# A nanobody against D,D-heptose 1,7-bisphosphate phosphatase

The surface we are looking at is a patch of helices, loops and a little strand toward the C-terminal end of a D,D-heptose 1,7-bisphosphate phosphatase from Nitrososphaerota. A nanobody covers it with its CDR loops and part of its framework.

Here is the target, possibly one domain of the protein: MNKKKAIFLDRDGILNRNRDDYVKDISELEIFPNIENFIKKLQASGFLIIVVSNQSAINRGLTTHSNVDEIHASIQAYLNKFGANIDNFYYCPHTPAENCTCRKPKPGLLIKAIDDFSIDPLSSWMVGDRDSDVDAGESVGCKTIKIQENSCDFENILKTILS

And here is the starting nanobody: EVQLVESGGGLVQPGGSLRLSCAASGYTSSIYGMGWYRQAPGKGREFVAAITRLGITIYADSVKGRFTISRDNSKNTVYLQMNSLRAEDTAVYYCAANVRGSPRSPYWGQGTQVTVSS

Folding the sequences together gives this model.
Amino acid sequence: MNKKKAIFLDRDGILNRNRDDYVKDISELEIFPNIENFIKKLQASGFLIIVVSNQSAINRGLTTHSNVDEIHASIQAYLNKFGANIDNFYYCPHTPAENCTCRKPKPGLLIKAIDDFSIDPLSSWMVGDRDSDVDAGESVGCKTIKIQENSCDFENILKTILS
Amino acid sequence: EVQLVESGGGLVQPGGSLRLSCAASGYTSSIYGMGWYRQAPGKGREFVAAITRLGITIYADSVKGRFTISRDNSKNTVYLQMNSLRAEDTAVYYCAANVRGSPRSPYWGQGTQVTVSS
């Protein structure tokens, strides 16, 4: 069975506006315009699309797993209206002090996704807005792109990946 | 620029073993992942195994338990120990490396032939 290629995406600052006080429910969610075209072009080129995010607001007591799941369902519903799709959302609810294995820059979520979808990491990319995204991606051998948070720099990302 | 040189291929009987080596040279401080791919005649190149800078290993299901990827801790050399070889493992084996900041990643070696035959 051939291994698949994937684009791993951070959520906050990449697909939706980052908030310093966290995106805690759908009322605080601001999906960026044009993510549907970005996702569709990557899918048309044969990439799985997988979101991998740190959501420590959960274990800080500021939100819940249910609220985060609802945010992810809302992003997916938005994308589905345009024929785009995310293959899965993975997230880490832990604070840094909990010393888990899944909070980026640790690779636990990427390792799980690679196993779940039979991904070839050397043919895959991690796209994020923080050094922790780059470090997580490189630790499993993925190519990486770091952009400025909230910049919506999708055309340059597409040029780099699809060139 | 990074150059990759594979060695260790050859002819072996079913059930036998081979050890492949991939030596990286050039601008090697920016390598963060290396791996092996293989290509049988008339087929596409398929993933075999990868090892990262942190020592994380990933294997294709078809080779788990039979192949082991490893790295010389002080060098930019990776190895693929291939045990319990089968006819279906016959292919050209290519080393690949992902290099930080390089849009041309992965870099590829020239390949080494592995033939498993009676």

The structures are predictions, and every change in binding is a computational model's judgment of them rather than a measurement. Numbering is sequential along each chain, with no antibody scheme. All edits are in the nanobody, and each mutant is built on and compared with the best design so far, which we call the reference.

## CDR2 and the target's helices

We begin with T52V/P103S. Thr52, in CDR2, lies against the target's Ser139 and Val140 and hydrogen-bonds to the Ser139 backbone, while Pro103, in CDR3, has no lasting contact. The pair is predicted to be advantageous and becomes the reference. Val52 gives up the hydrogen bond and rests on the target's Val140 and Gly141, and Ser103 still makes no steady contact. Nonpolar packing or a more flexible CDR3 could be responsible, and we cannot separate them.

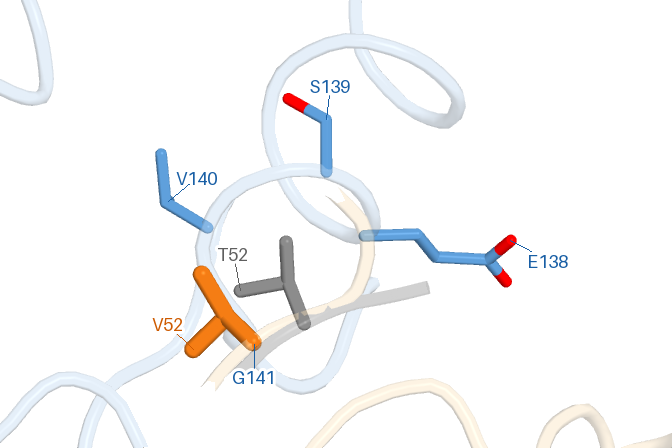
T52V beside the target's Ser139, Val140 and Gly141, with the old side chain gray, the new one orange and target residues blue. Only one of the repeated predictions is pictured each time, with dashes for its possible hydrogen bonds; the discussion ignores those that don't recur across predictions.

Now take I56V, where the CDR2 isoleucine leans on the target's Ile111. This is predicted to be severely damaging. Valine, one carbon shorter, only grazes Ile111, so lost hydrophobic contact may matter in this background, though the penalty is large for so small a change.

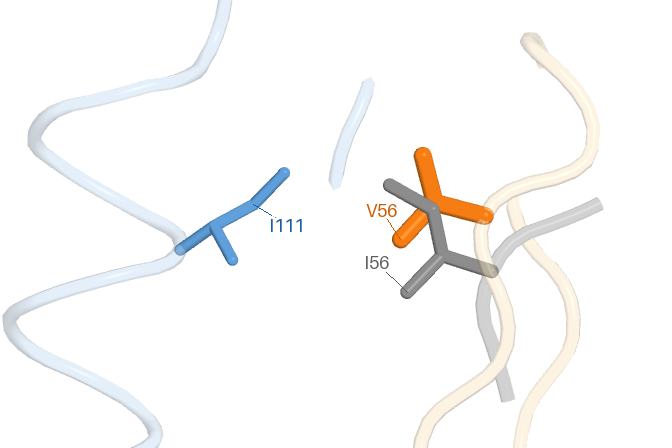
I56V with the target's Ile111.

## Around the target's Leu122 and Gly141

G33A adds a methyl group in CDR1, where the glycine just brushes the target's Leu122 and Gly141. The edit is predicted to be highly damaging. Ala33 presses on both residues, while the nanobody's Ala50 loses its contact with Leu122. Perhaps the methyl disturbs how the neighboring side chains settle.

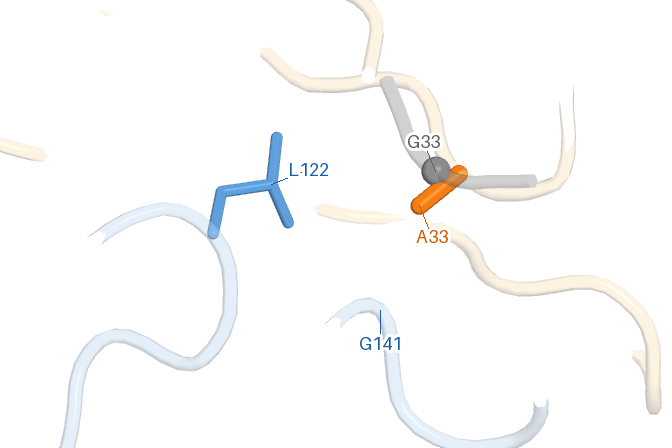
G33A with the target's Leu122 and Gly141.

G33L/Y59R changes that same glycine along with Tyr59 of CDR2, whose backbone hydrogen-bonds to the target's Lys3. Together they are predicted to be very damaging, and the model finds no reliable placement for the nanobody. Leucine may be too big here, or arginine unwelcome near a lysine.

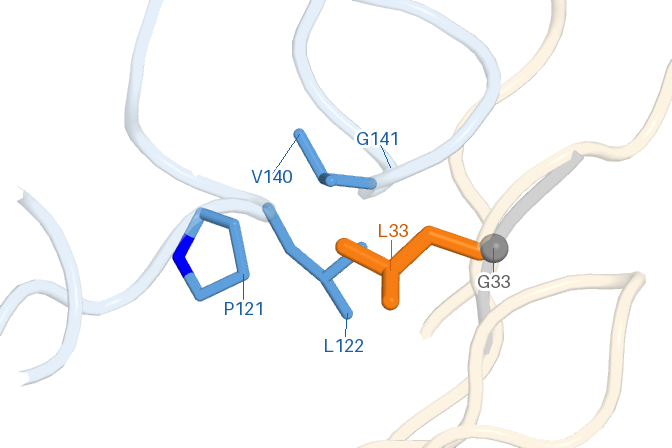
G33L laid onto the reference pose, with the target's Pro121, Leu122, Val140 and Gly141.

In G35E/P106M, Gly35 of CDR1 starts in faint contact with the target's Leu122, and Pro106 of CDR3 with its Lys143. Again the pair is predicted to be severely damaging, with no trustworthy binding mode. A carboxylate crowded against leucine is a plausible cause, but the proline edit could contribute.

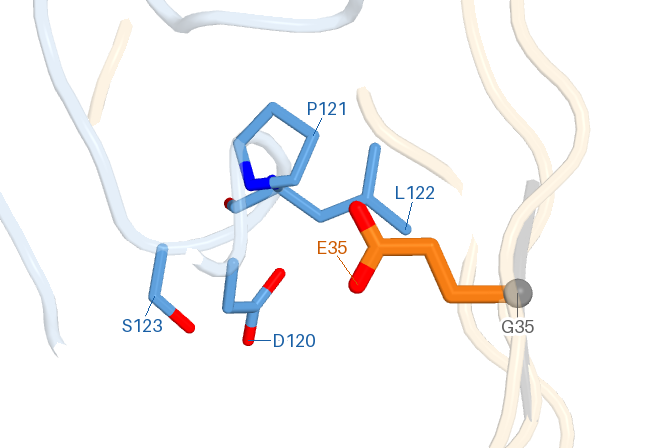
G35E laid onto the reference pose, with the target's Asp120, Pro121, Leu122 and Ser123.

G35E/N98I pairs that glutamate with an edit in CDR3, where Asn98 touches the target's Leu122 and hydrogen-bonds to the backbone of Leu122 and Gly141. This combination is predicted to be damaging. The nanobody adopts a different pose, with Glu35 hydrogen-bonded to the target's Asn80 and Ile98 against its Ala73, Gln76 and Ala77. The original site apparently suits this pair poorly; isoleucine, for one, has no side-chain hydrogen bonds to offer.

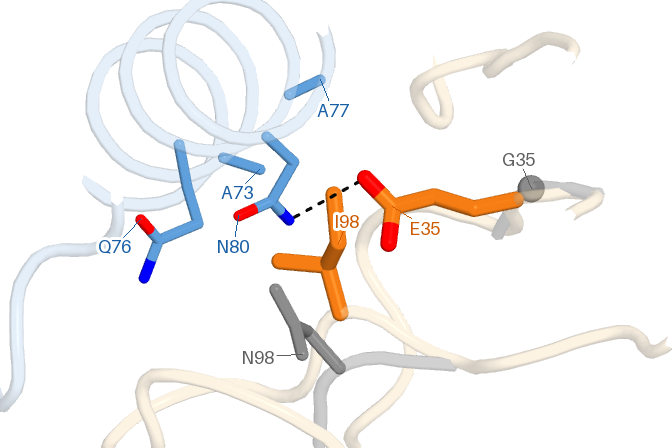
N98I/G35E with the old binder laid onto the new pose, beside the target's Ala73, Gln76, Ala77 and Asn80.

Next comes G33A/V52T. Gly33 is still lightly touching the target's Leu122 and Gly141, and Val52 sits on its Val140 and Gly141. The mutant is predicted to be advantageous, so it takes over as the reference, with Ser103 retained. Ala33 contacts Gly141, and Thr52 recovers its bond to the Ser139 backbone. The nanobody's Phe47 and Ile56 gain contacts with the target's Pro121 and Pro107 respectively, while its Arg53 leaves Ser139.

Notice that the same alanine fared badly alongside Val52. One reading is that Ala33 and Val52 compete for room at Gly141, whereas threonine leans toward Ser139 and leaves that space free.

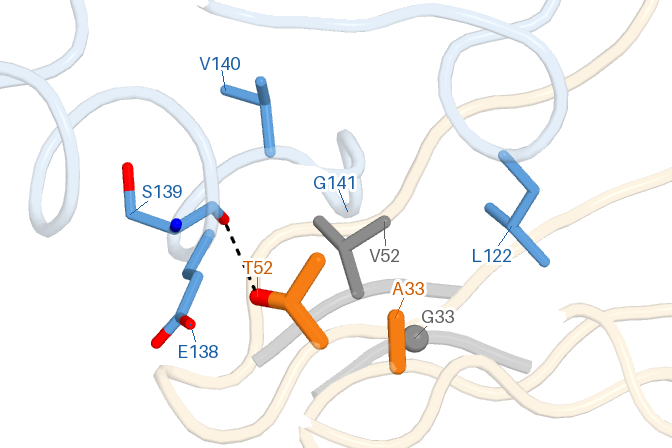
V52T/G33A with the target's Leu122, Ser139, Val140 and Gly141.

A50L enlarges a CDR2 alanine that only skims the target's Leu122. It is predicted to be damaging. Leu50 does reach both Pro121 and Leu122, but the nanobody's Ile58 loses Pro121, so the added bulk seems to displace a useful neighbor.

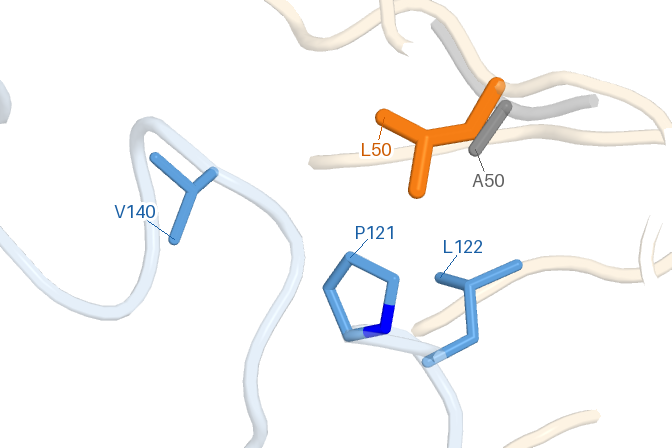
A50L with the target's Pro121, Leu122 and Val140.

With N98A we change only the asparagine that rests on the target's Leu122 and bonds to the backbone there and at Gly141. Binding is predicted to suffer, making this another damaging edit. Ala98 keeps no steady contact, which suggests that the amide's reach and hydrogen bonds are useful.

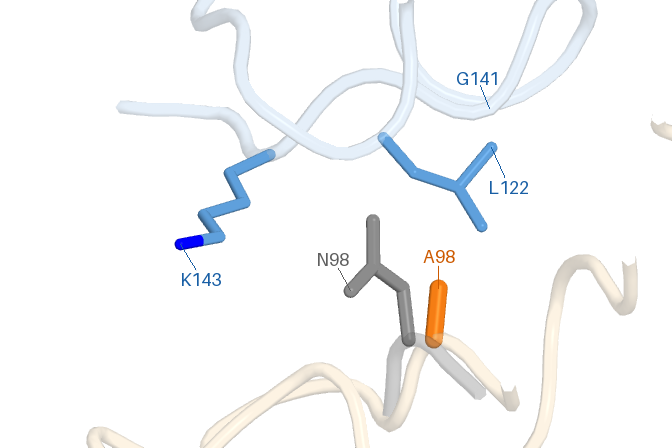
N98A with the target's Leu122, Gly141 and Lys143.

## CDR1 along the target's Glu138 to Cys142

Consider Y32G/A33W. Tyr32 covers the target's Glu138, Gly141 and Cys142 and hydrogen-bonds to the Cys142 backbone, and Ala33 meets Gly141. These edits are predicted to be profoundly damaging, leaving no dependable pose. Losing a broad ring or forcing tryptophan into a small space could each explain it.

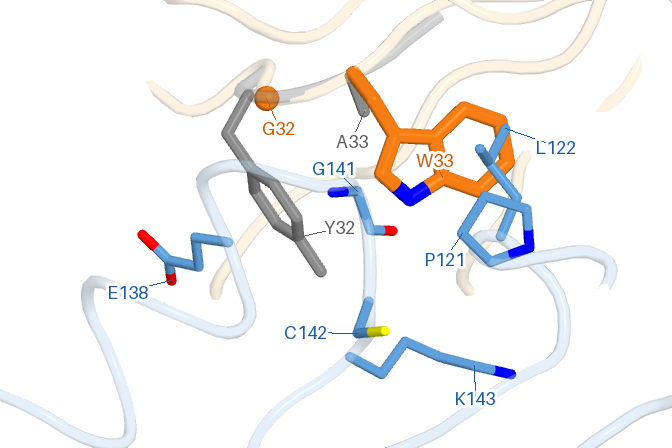
Y32G/A33W laid onto the reference pose, with the target's Leu122, Glu138, Gly141 and Cys142.

Y32F removes only the hydroxyl from that tyrosine, with its ring contacts and its bond to the target's Cys142. This is predicted to be tolerated, with essentially no change, and the reference keeps tyrosine. Phe32 covers the same residues without the hydrogen bond, so the ring probably does most of the work.

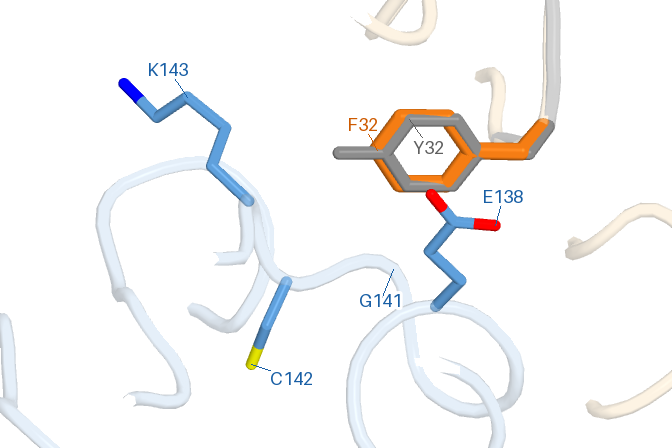
Y32F with the target's Glu138, Gly141 and Cys142.

## The hydrophobic face of CDR2

In I58L/S105N, Ile58 of CDR2 starts against the target's Ile114, Pro121 and Val140, and Ser105 of CDR3 hardly reaches its Lys143. The pair is predicted to be tolerated, about level with the reference, and is not carried forward. Leu58 keeps the same partners, and Asn105 settles against Lys143. The nonpolar patch seems to accept either isomer.

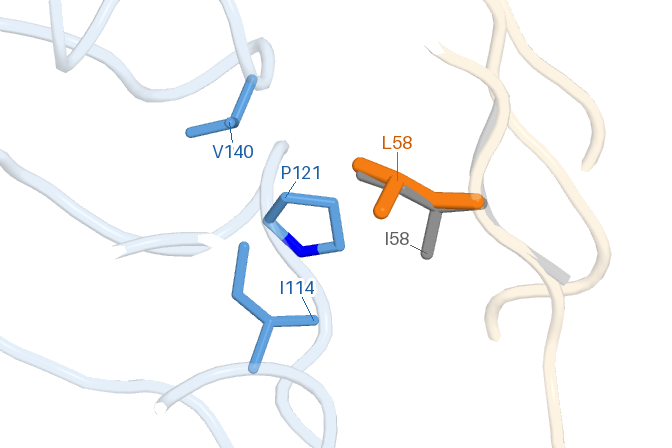
I58L with the target's Ile114, Pro121 and Val140.

A50R/I56E introduces charges where Ala50 grazes the target's Leu122 and Ile56 contacts its Pro107 and Ser139. The change is predicted to be extremely damaging, and no convincing pose emerges. Both charges would face largely nonpolar surface, and arginine adds bulk too, so either may be at fault.

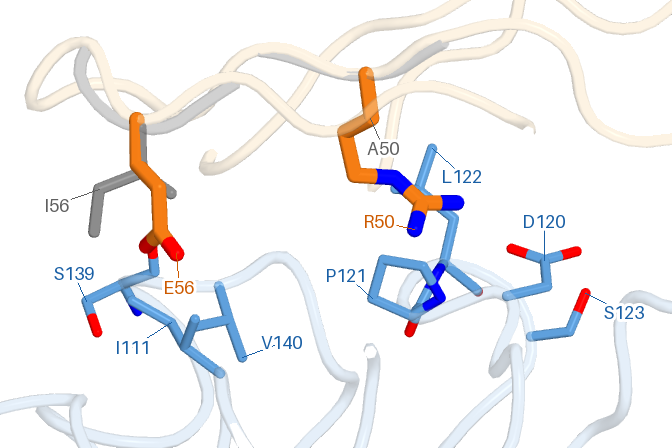
I56E/A50R laid onto the reference pose, with the target's Ile111, Pro121, Leu122 and Ser139.

I56D/Y59F again replaces the isoleucine on the target's Pro107 and Ser139, this time with an edit to Tyr59, now only faintly touching its Lys3. This too is predicted to be heavily damaging. Asp56 scarcely reaches Ser139, and Phe59 has no steady contact. The nanobody also loses the Thr52 hydrogen bond and the Leu54 contact, both at Ser139. A short, charged residue at 56 may unseat the loop, although it is not tested alone.

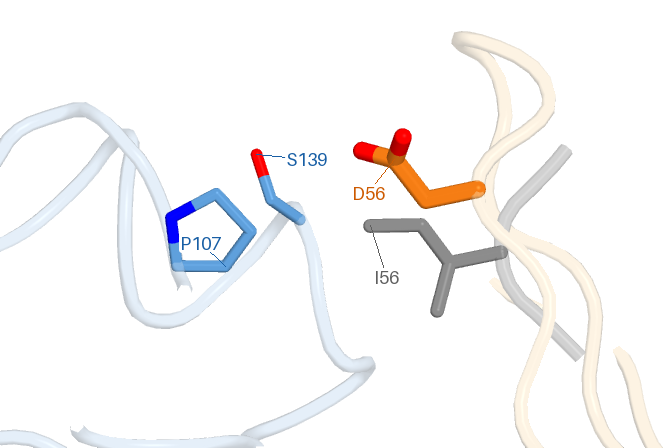
I56D with the target's Pro107 and Ser139.

## CDR3 and CDR2 against the target's backbone and Ser139

N98H puts an imidazole in place of the amide that touches the target's Leu122 and bonds to the Leu122 and Gly141 backbone. It is predicted to be severely damaging, and the model cannot place the nanobody with confidence. Histidine can form hydrogen bonds, but its larger ring probably cannot match asparagine's geometry.

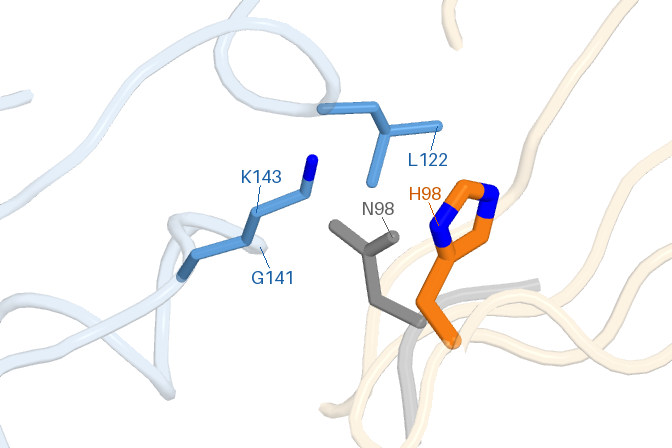
N98H with the target's Leu122, Gly141 and Lys143.

L54V shortens a CDR2 leucine lying on the target's Ser139. This edit is predicted to be advantageous and joins Ala33 and Ser103 in the reference. Val54 touches the same serine, so the contacts do not explain the gain.

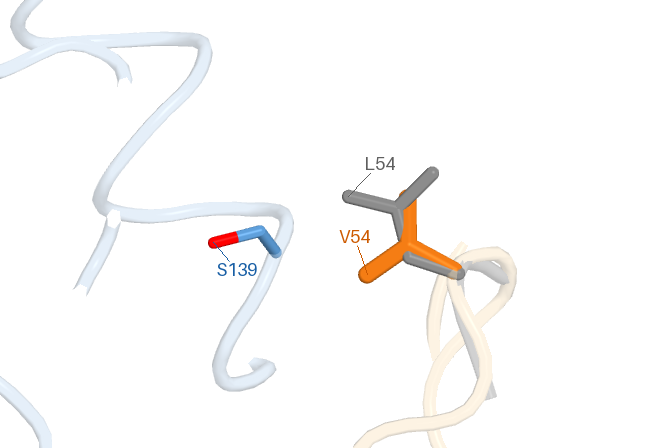
L54V with the target's Ser139.

On this background we try I56V, with the isoleucine now spanning the target's Pro107, Ile111 and Ser139. Here it is predicted to be tolerated, making no real difference, and Ile56 stays. Val56 retains only Ile111, which it merely grazed in the earlier mutant. The intervening edits at 33, 52 and 54 may seat the loop so that a shorter side chain suffices.

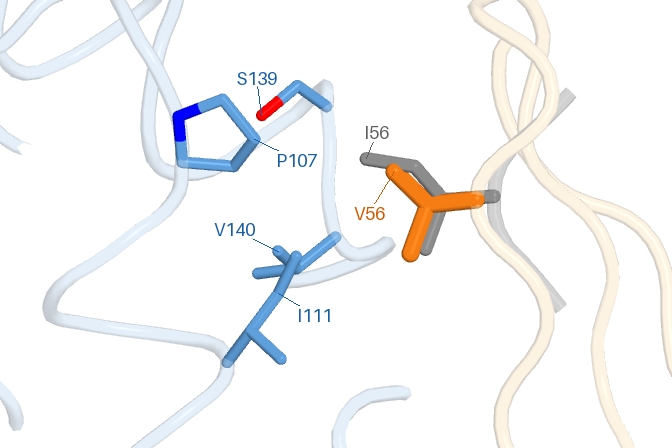
I56V with the target's Pro107, Ile111, Ser139 and Val140.

We also try N98H alongside Val54, where the asparagine still bonds to the target's backbone at Leu122 and Gly141. The edit is predicted to be very damaging. His98 only brushes Leu122, and the pose shifts. The nanobody's Phe47 and Thr52 gain contacts with the target's Leu122 and Gly141, and its Arg53 bonds to the target's Asp135 backbone. But its Tyr32 and Tyr37 lose their hydrogen bonds to Cys142 and Asp120, and Ala33 leaves Gly141. A poor fit at 98 seems to spread across the interface.

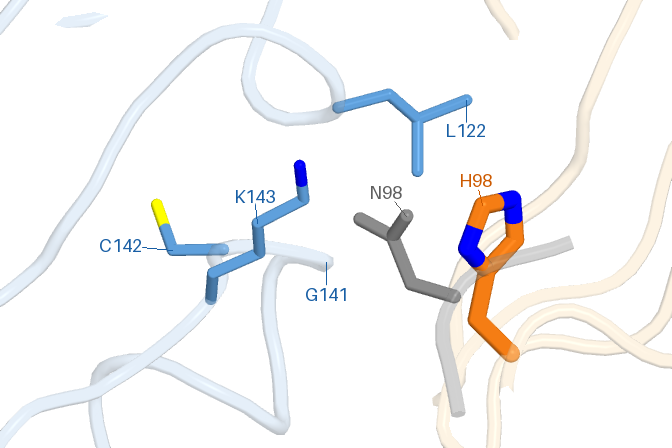
N98H with the target's Leu122, Gly141, Cys142 and Lys143.

## What this target wants

The best design overall carries G33A/L54V/P103S, with position 52 back at threonine. It is predicted to bind far better than the start, through a confidently modelled interface.

Its sequence is: EVQLVESGGGLVQPGGSLRLSCAASGYTSSIYAMGWYRQAPGKGREFVAAITRVGITIYADSVKGRFTISRDNSKNTVYLQMNSLRAEDTAVYYCAANVRGSSRSPYWGQGTQVTVSS

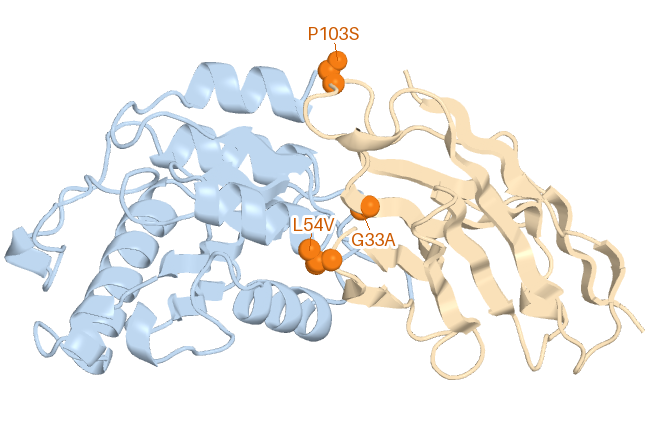
The final complex, with the target pale blue, the nanobody pale orange and side chains that differ from the start as orange spheres.

The predictions favor a nanobody that holds the target's exposed backbone: Asn98 at Leu122 and Gly141, and Thr52 at Ser139, at least when position 33 is alanine. They favor an aromatic ring at 32, with the hydroxyl optional, and aliphatic side chains at 56 and 58 over the target's Pro107, Ile111, Ile114 and Pro121. Isoleucine is the safer choice at 56, and valine is preferred to leucine at 54.

Other contacts are never edited, so their importance is untested. The nanobody's Tyr37 and Phe47 lie around the target's Asp120, and its Lys64 and Arg100 form salt bridges with the target's Asp115 and Glu138.

The predictions also favor keeping positions 33, 35 and 50 small. They argue against replacing Asn98 and against combining Ala33 with Val52. Charges at 35, 50 or 56 are best avoided too, though that evidence comes only from paired edits.